# Changing a minibinder against a PadR-family protein

The target is Transcription regulator PadR N-terminal domain-containing protein.

Target sequence: MDTTQMLKGLLEGCILKIIQKKTVYGYEMITLLSTYGLNMVSEGSIYPILLKLQKQQLILGEMRPSSEGPKRKYYTLTPSGEAYLQQFEKQWTVISTGVNNIIEKENEG

Starting binder sequence: PSRRQREEARAMVRVLLRNYPDNPQVIADMRALIAEELNDPSKSDEEFREFFEDFVAFFGGPEADEVIAEFQ

Here is the predicted structure of the unmutated complex.
């Protein structure tokens, strides 16, 4: 089983949550994911997800000036993105609880 | 792909190499993404240009604005 394939739907929700917490640009998002322990996917996997989320109009990208260096694209959630994130959080709670119950019950026997 | 698209693809790789020189996995994954977009027969020149501008802005670096302006 490919760990990246298992994480694809989860990474979308994680990225949306990070964008909800604060406006970030792409490199910051990669660093934050790693800080939360999600460092098993490449930075190259994250950009295609950002591209998909923009195409689905769940996030908006805006070029902003920087005091140092080039302009960077910062992301914010759209109303559709906020709604998608709320559903992700509800579904993850249900799914993670169920999966953990199955794993723990089998391991306790 | 057109001559312009090939030049834009090379510029994207240059940005990666400048800004992620010690991260070969990022370079490899992004080369694959660029090749996929470059060879997508359903993608117009304008659509590839939008991808080019987004890509350069995402990966940043001191060249980003200059690279984008080069293809204005």
């Amino acid at each position: 089983m490919d760990t990246t394939q298992m994480l694809k739907g989860l990474l979308e929700g994680c990225i949306l949550k990070i964008i909800q917490k604060k406006t970030v640009y792409g490199y910051e998002m990669i660093t934050l994911l790693s800080t939360y322990g999600l460092n098993m996917v490449s930075e190259g996997s994250i950009y295609p997800i950002l591209l998909k989320l923009q195409k689905q109009q769940l996030i908006l990208g805006e070029m902003r000036p920087s005091s140092e260096g080039p302009k960077r694209k910062y992301y914010t959630l759209t109303p559709s993105g906020e709604a998608y994130l709320q559903q992700f959080e509800k579904q993850w709670t249900v799914i993670s609880t169920g999966v953990n119950n199955i794993i723990e019950k089998e391991n306790e026997g | 792909p057109s001559r312009r698209q090939r030049e834009e693809a090379r510029a994207m790789v240059r940005v990666l190499l400048r800004n992620y020189p010690d991260n070969p996995q990022v370079i490899a994954d992004m080369r694959a993404l660029i090749a996929e977009e470059l060879n997508d027969p359903s993608k117009s020149d304008e659509e590839f240009r939008e991808f080019f501008e987004d890509f350069v802005a995402f990966f940043g670096g001191p060249e980003a604005d200059e690279v984008i302006a080069e293809f204005q």

Every structure and every effect on binding described here comes from computation, not experiment.

## L33F/F58M

What does L33F/F58M do to the starting design?

Result: Predicted binding is greatly reduced. In the starting binder, L33 on helix 2 rests against target Y47 and P48, while F58 on helix 3 meets target G26, Y47 and L50. The candidate has no reliable bound pose. Added bulk at 33 or the missing ring at 58 could be responsible.

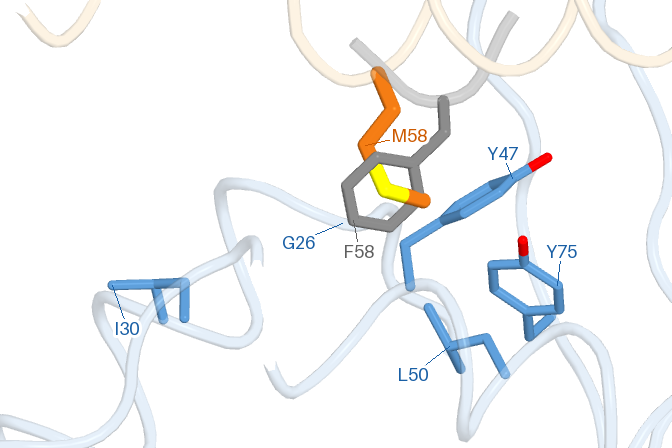
F58M near target G26, Y47 and L50, with the old side chain gray, the new one orange and target residues blue. Each close-up shows one of several predicted models, with close polar atoms joined by dashes; the description keeps to bonds found in a majority of the models.

## L33I/F58D

How does L33I/F58D compare with the start?

Result: It scores far below the start, and its placement on the target is uncertain. Isoleucine keeps binder position 33 hydrophobic, but aspartate puts a charge where F58 lies against target Y47 and L50. Burying that charge is plausibly costly, though neither change is tested alone.

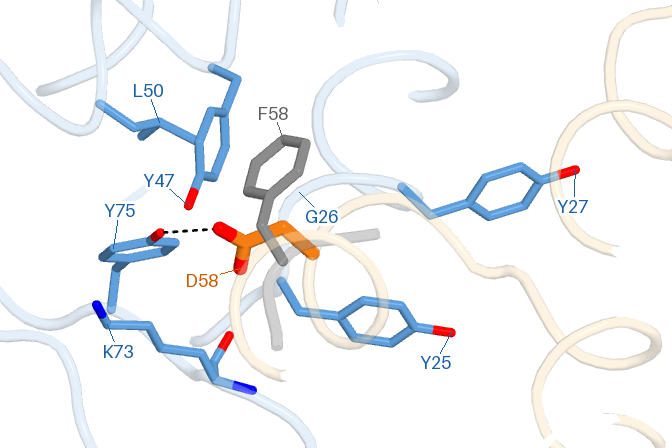
F58D among target G26, Y47, L50 and K73.

## L33F/F51W

What happens with L33F/F51W?

Result: The candidate underperforms the start in silico by a wide margin. Binder L33 and F51 both touch target Y47, from helices 2 and 3. Enlarging both may crowd that tyrosine, but there is no dependable model of the new complex to show it.

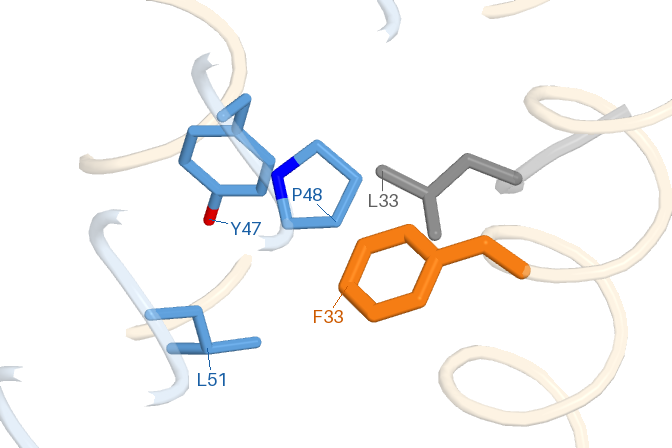
L33F beside target Y47, P48 and L51.

## V26M/M30K/D65E

How does V26M/M30K/D65E fare?

Result: It falls far below the start. Originally, binder V26 grazes target E43, M30 covers target G44, and D65 on helix 4 leans on target P70. Lysine may suit the flat surface at a glycine less well than methionine does, but three changes and an unresolved pose leave the cause open.

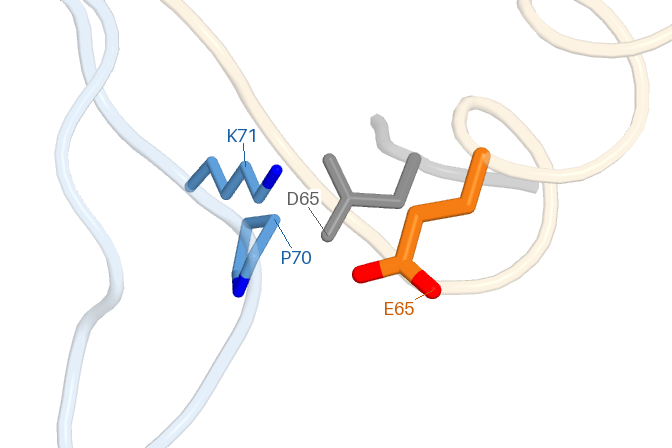
D65E near target P70 and K71, overlaid on the starting pose.

## Q25N/G61R/D65I

What is the effect of Q25N/G61R/D65I?

Result: Predicted binding is sharply reduced from the start, with no convincing docked arrangement. Binder Q25 has no stable target contact, whereas loop residue G61 brushes target P70 and D65 sits against it. A bulky arginine might distort the binder's loop, or isoleucine might fit poorly beside the target's.

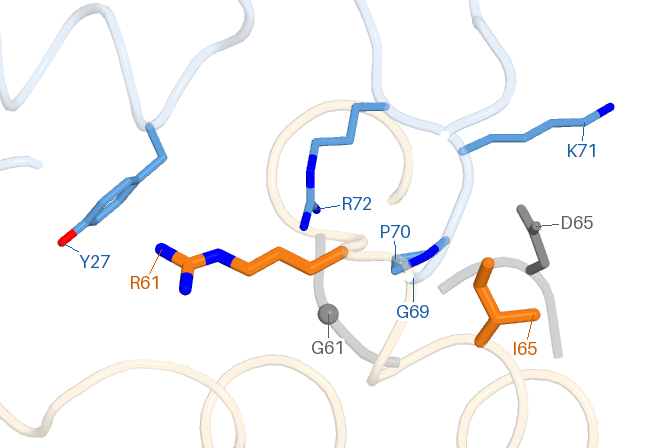
D65I and G61R near target G69, P70, K71 and R72, overlaid on the starting pose.

## D29A/F51Y

Where does D29A/F51Y stand against the start?

Result: It scores far below, so the start remains the current lead. Binder D29 makes no lasting contact, while F51 touches target Y47. Tyrosine's hydroxyl may be hard to accommodate there, but the candidate cannot be placed reliably and D29A could also contribute.

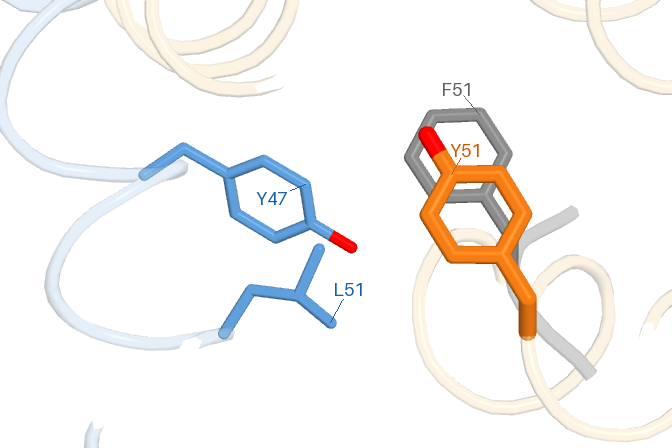
F51Y near target Y47 and L51, overlaid on the starting pose.

## D54S

What does D54S do on its own?

Result: Predicted binding is improved, and this candidate becomes the current lead. Binder D54, on helix 3, lies against target K73 and forms a salt bridge with it. Serine stays against that lysine and hydrogen-bonds to both target K73 and Y47. A small hydroxyl linking the two residues appears to suit this spot better than a charge pair.

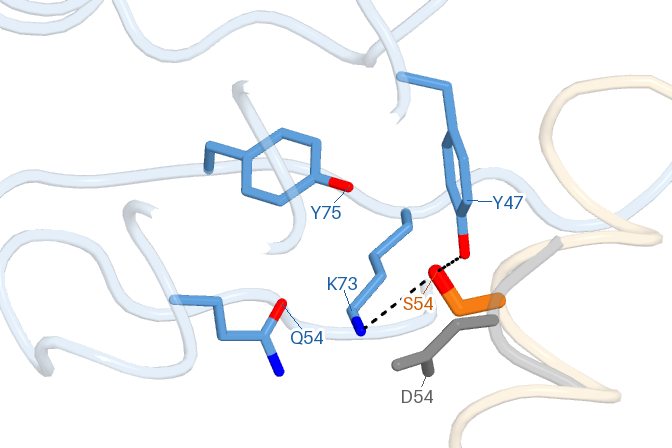
D54S with target Y47, Q54, K73 and Y75.

## F55L

How does the current lead respond to F55L?

Result: Its predicted binding is greatly reduced, and the change is dropped. Binder F55 presses against target Y47 and hydrogen-bonds to it through the backbone. Leucine has the same backbone and is also hydrophobic, yet yields no trustworthy pose, suggesting that the ring's size or flat shape matters.

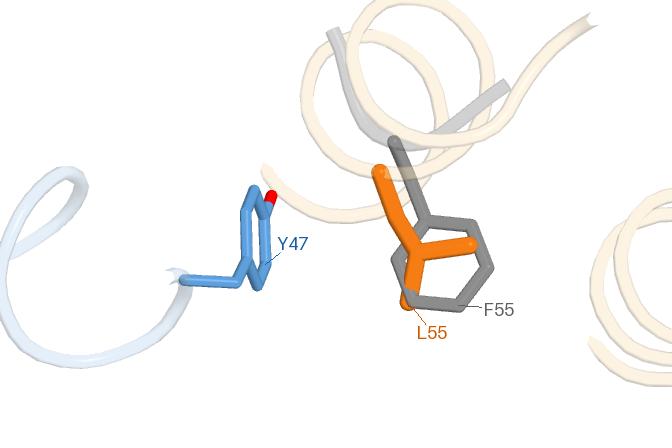
F55L beside target Y47.

## F58M/D65N

What comes of F58M/D65N?

Result: It heavily underperforms the current lead in silico and has no well-defined pose. In the lead, binder F58 nestles among target G26, E43, I46, Y47 and L50. Binder D65 touches target P70 and hydrogen-bonds to the backbone of target K71. Flexible methionine may fill the ring's space poorly, although the lost charge at 65 could matter too.

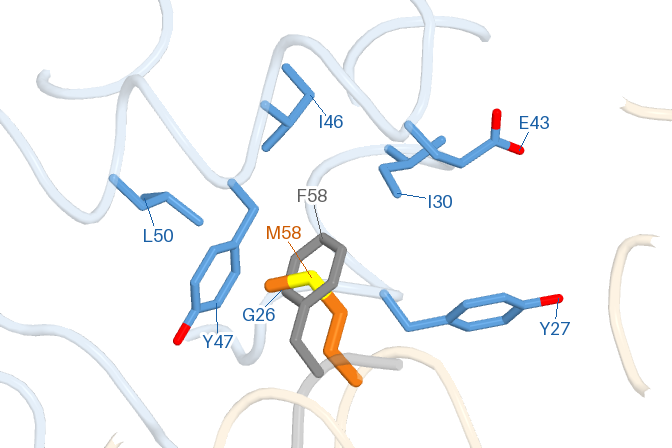
F58M among target G26, E43, I46, Y47 and L50.

## L17E/K43I

How does L17E/K43I compare with the current lead?

Result: It scores above the lead, and both changes are carried forward. Binder K43, in a loop, sits close to target K55, another positive charge. Isoleucine makes no persistent contact, so the gain may come from relieving repulsion. Binder position 17 on helix 1 has no stable target contact before or after, but its contribution cannot be separated out.

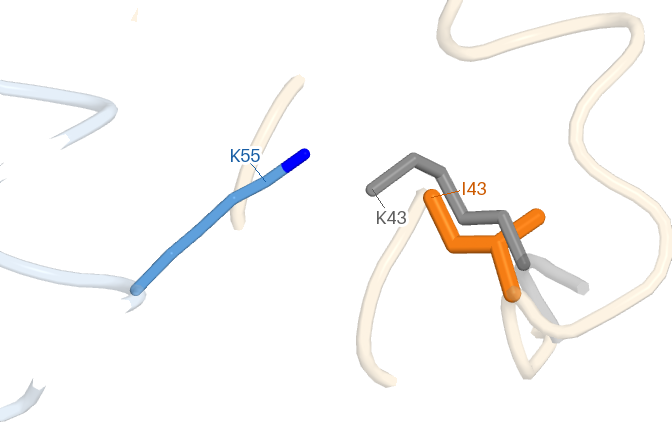
K43I near target K55.

## R31L

What is the effect of R31L?

Result: Predicted binding is essentially unchanged, and the lead keeps R31. Neither arginine nor leucine consistently reaches the target from this helix 2 position, which probably explains why losing the charge matters so little.

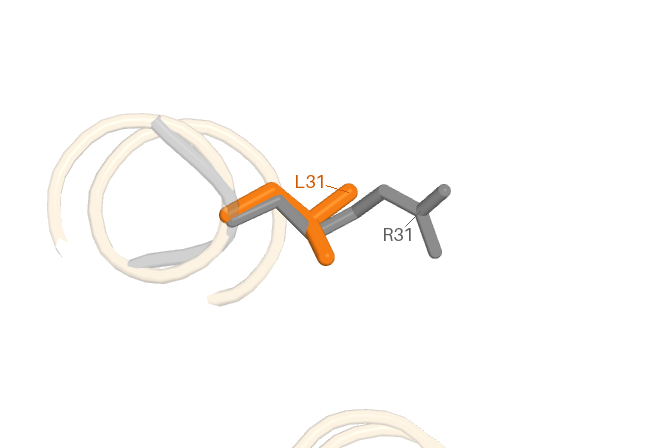
R31L, with no target residue close enough to draw.

## P21A/E46A

How does P21A/E46A fare?

Result: It scores about level with the current lead and is not kept. Binder P21 is in a loop and E46 is on helix 3. Neither they nor the alanines engage the target steadily, consistent with the neutral outcome.

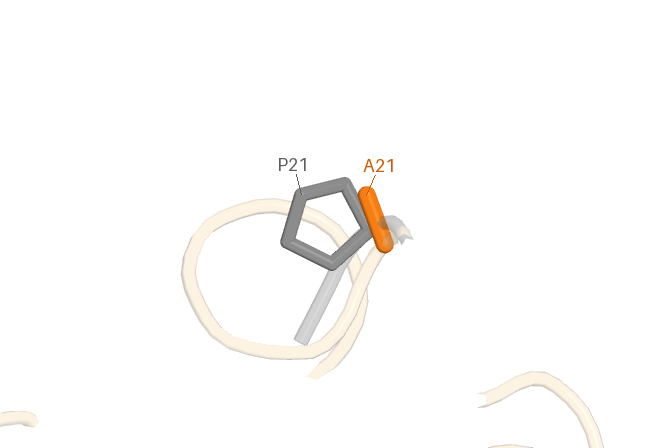
P21A, with no target residue within drawing distance.

## F51N/F55Y/F58L

What happens with F51N/F55Y/F58L?

Result: The candidate scores far below the current lead. All three binder phenylalanines touch target Y47, with F51 also reaching target L51 and F58 reaching target G26, E43 and I46. Removing two rings and adding a hydroxyl to the third probably disrupts this cluster, though no reliable pose shows how.

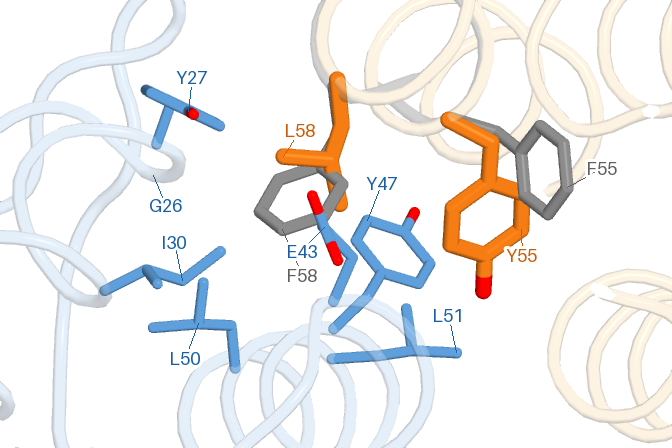
F58L and F55Y near target G26, E43 and Y47, overlaid on the lead's pose.

## Q5K/M12L/A57E

What does Q5K/M12L/A57E do?

Result: It outperforms the current lead in silico and replaces it. Binder A57 touches only target M63. Glutamate keeps that contact, extends along target R72 and K73, and forms a salt bridge with R72 and a hydrogen bond to the K73 backbone. Nearby, binder S54 stops packing against target K73 but regains a hydrogen bond to it that the preceding lead lacks.

Binder positions 5 and 12, on helix 1, make no regular target contact in either design. A57E is therefore the likeliest contributor, though it is not tested alone.

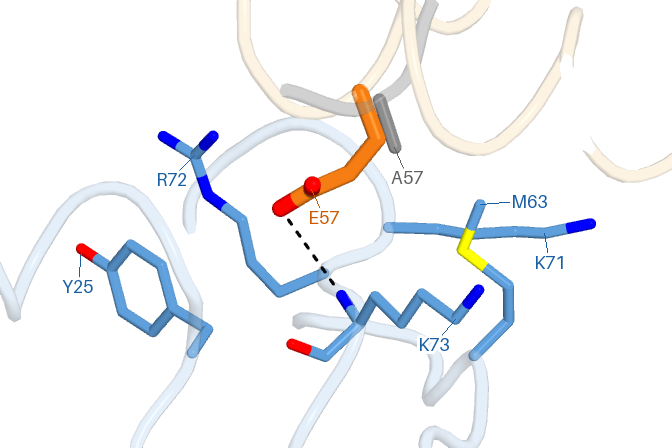
A57E beside target M63, R72 and K73.

## E57D

How does the current lead respond to E57D?

Result: Predicted binding is reduced, so E57 stays. Aspartate still touches target R72 and K73 and keeps the backbone hydrogen bond, but loses the salt bridge and the contact with target M63. Binder S54 also loses its hydrogen bond to target K73. Since the charge is the same, glutamate's extra reach seems to matter.

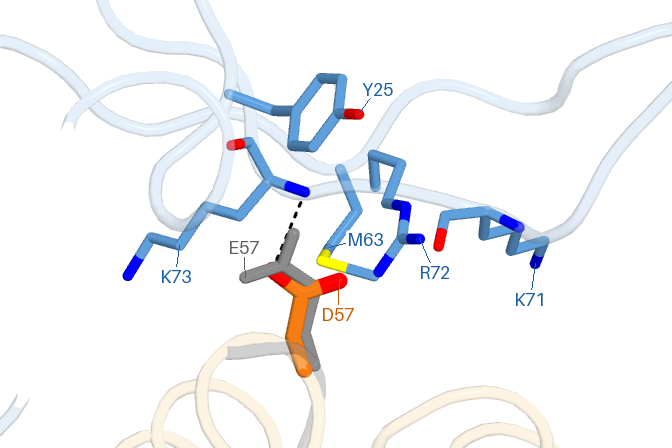
E57D beside target M63, R72 and K73.

## M30H/S54Y/E57L

Where does M30H/S54Y/E57L stand?

Result: It scores far below the current lead, with no credible bound pose. In the lead, binder M30 covers target G44 and P48, while S54 and E57 supply polar bonds. Leucine cannot form the salt bridge to target R72, tyrosine may be too large for serine's place, and histidine is more polar than methionine. Any of these could contribute.

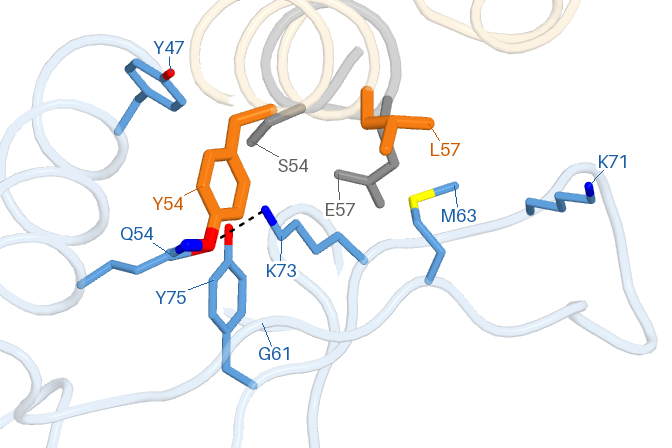
S54Y and E57L near target Y47, M63 and K73.

## What does this target want from a binder?

The best design carries Q5K/M12L/L17E/K43I/D54S/A57E. It scores far above the start, and its interface is predicted with confidence.

Final binder sequence: PSRRKREEARALVRVLERNYPDNPQVIADMRALIAEELNDPSISDEEFREFFESFVEFFGGPEADEVIAEFQ

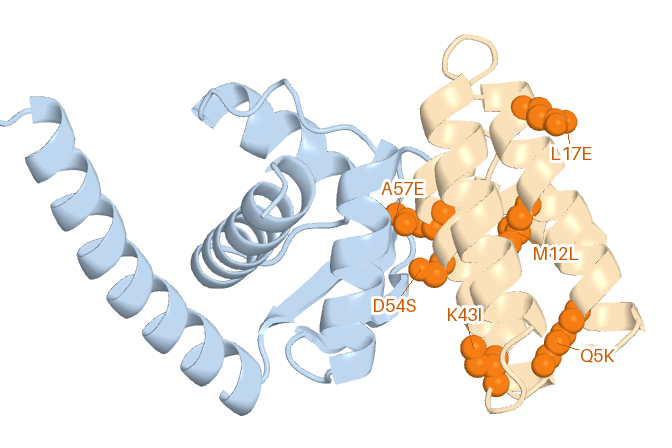
The whole final complex, with the target pale blue, the binder pale orange and side chains that differ from the start as orange spheres.

The predictions favor a hydrophobic, largely aromatic patch around target Y47. Binder L33, F55, F58 and F59 all touch that tyrosine, with F58 also reaching target G26, Y27, E43, I46 and L50. Alongside, binder F51 meets target L51, and binder M30 covers target G44 and P48. The case for phenylalanine is clearest at 55, since 30, 33, 51 and 58 are only changed in combinations and 59 is untested.

Beside this patch, the predictions favor polar side chains of suitable length: a small serine at binder 54 to bond with target Y47 and K73, and glutamate at 57 to reach target R72 and M63. Binder D65 meets target P70 and the K71 backbone. Near target K55, which pairs with binder E37 in the final model, a neutral residue at binder 43 appears preferable to lysine.

They argue against leucine at binder 55, a shorter acid at 57, and combinations that enlarge, shrink or add polarity to the hydrophobic patch.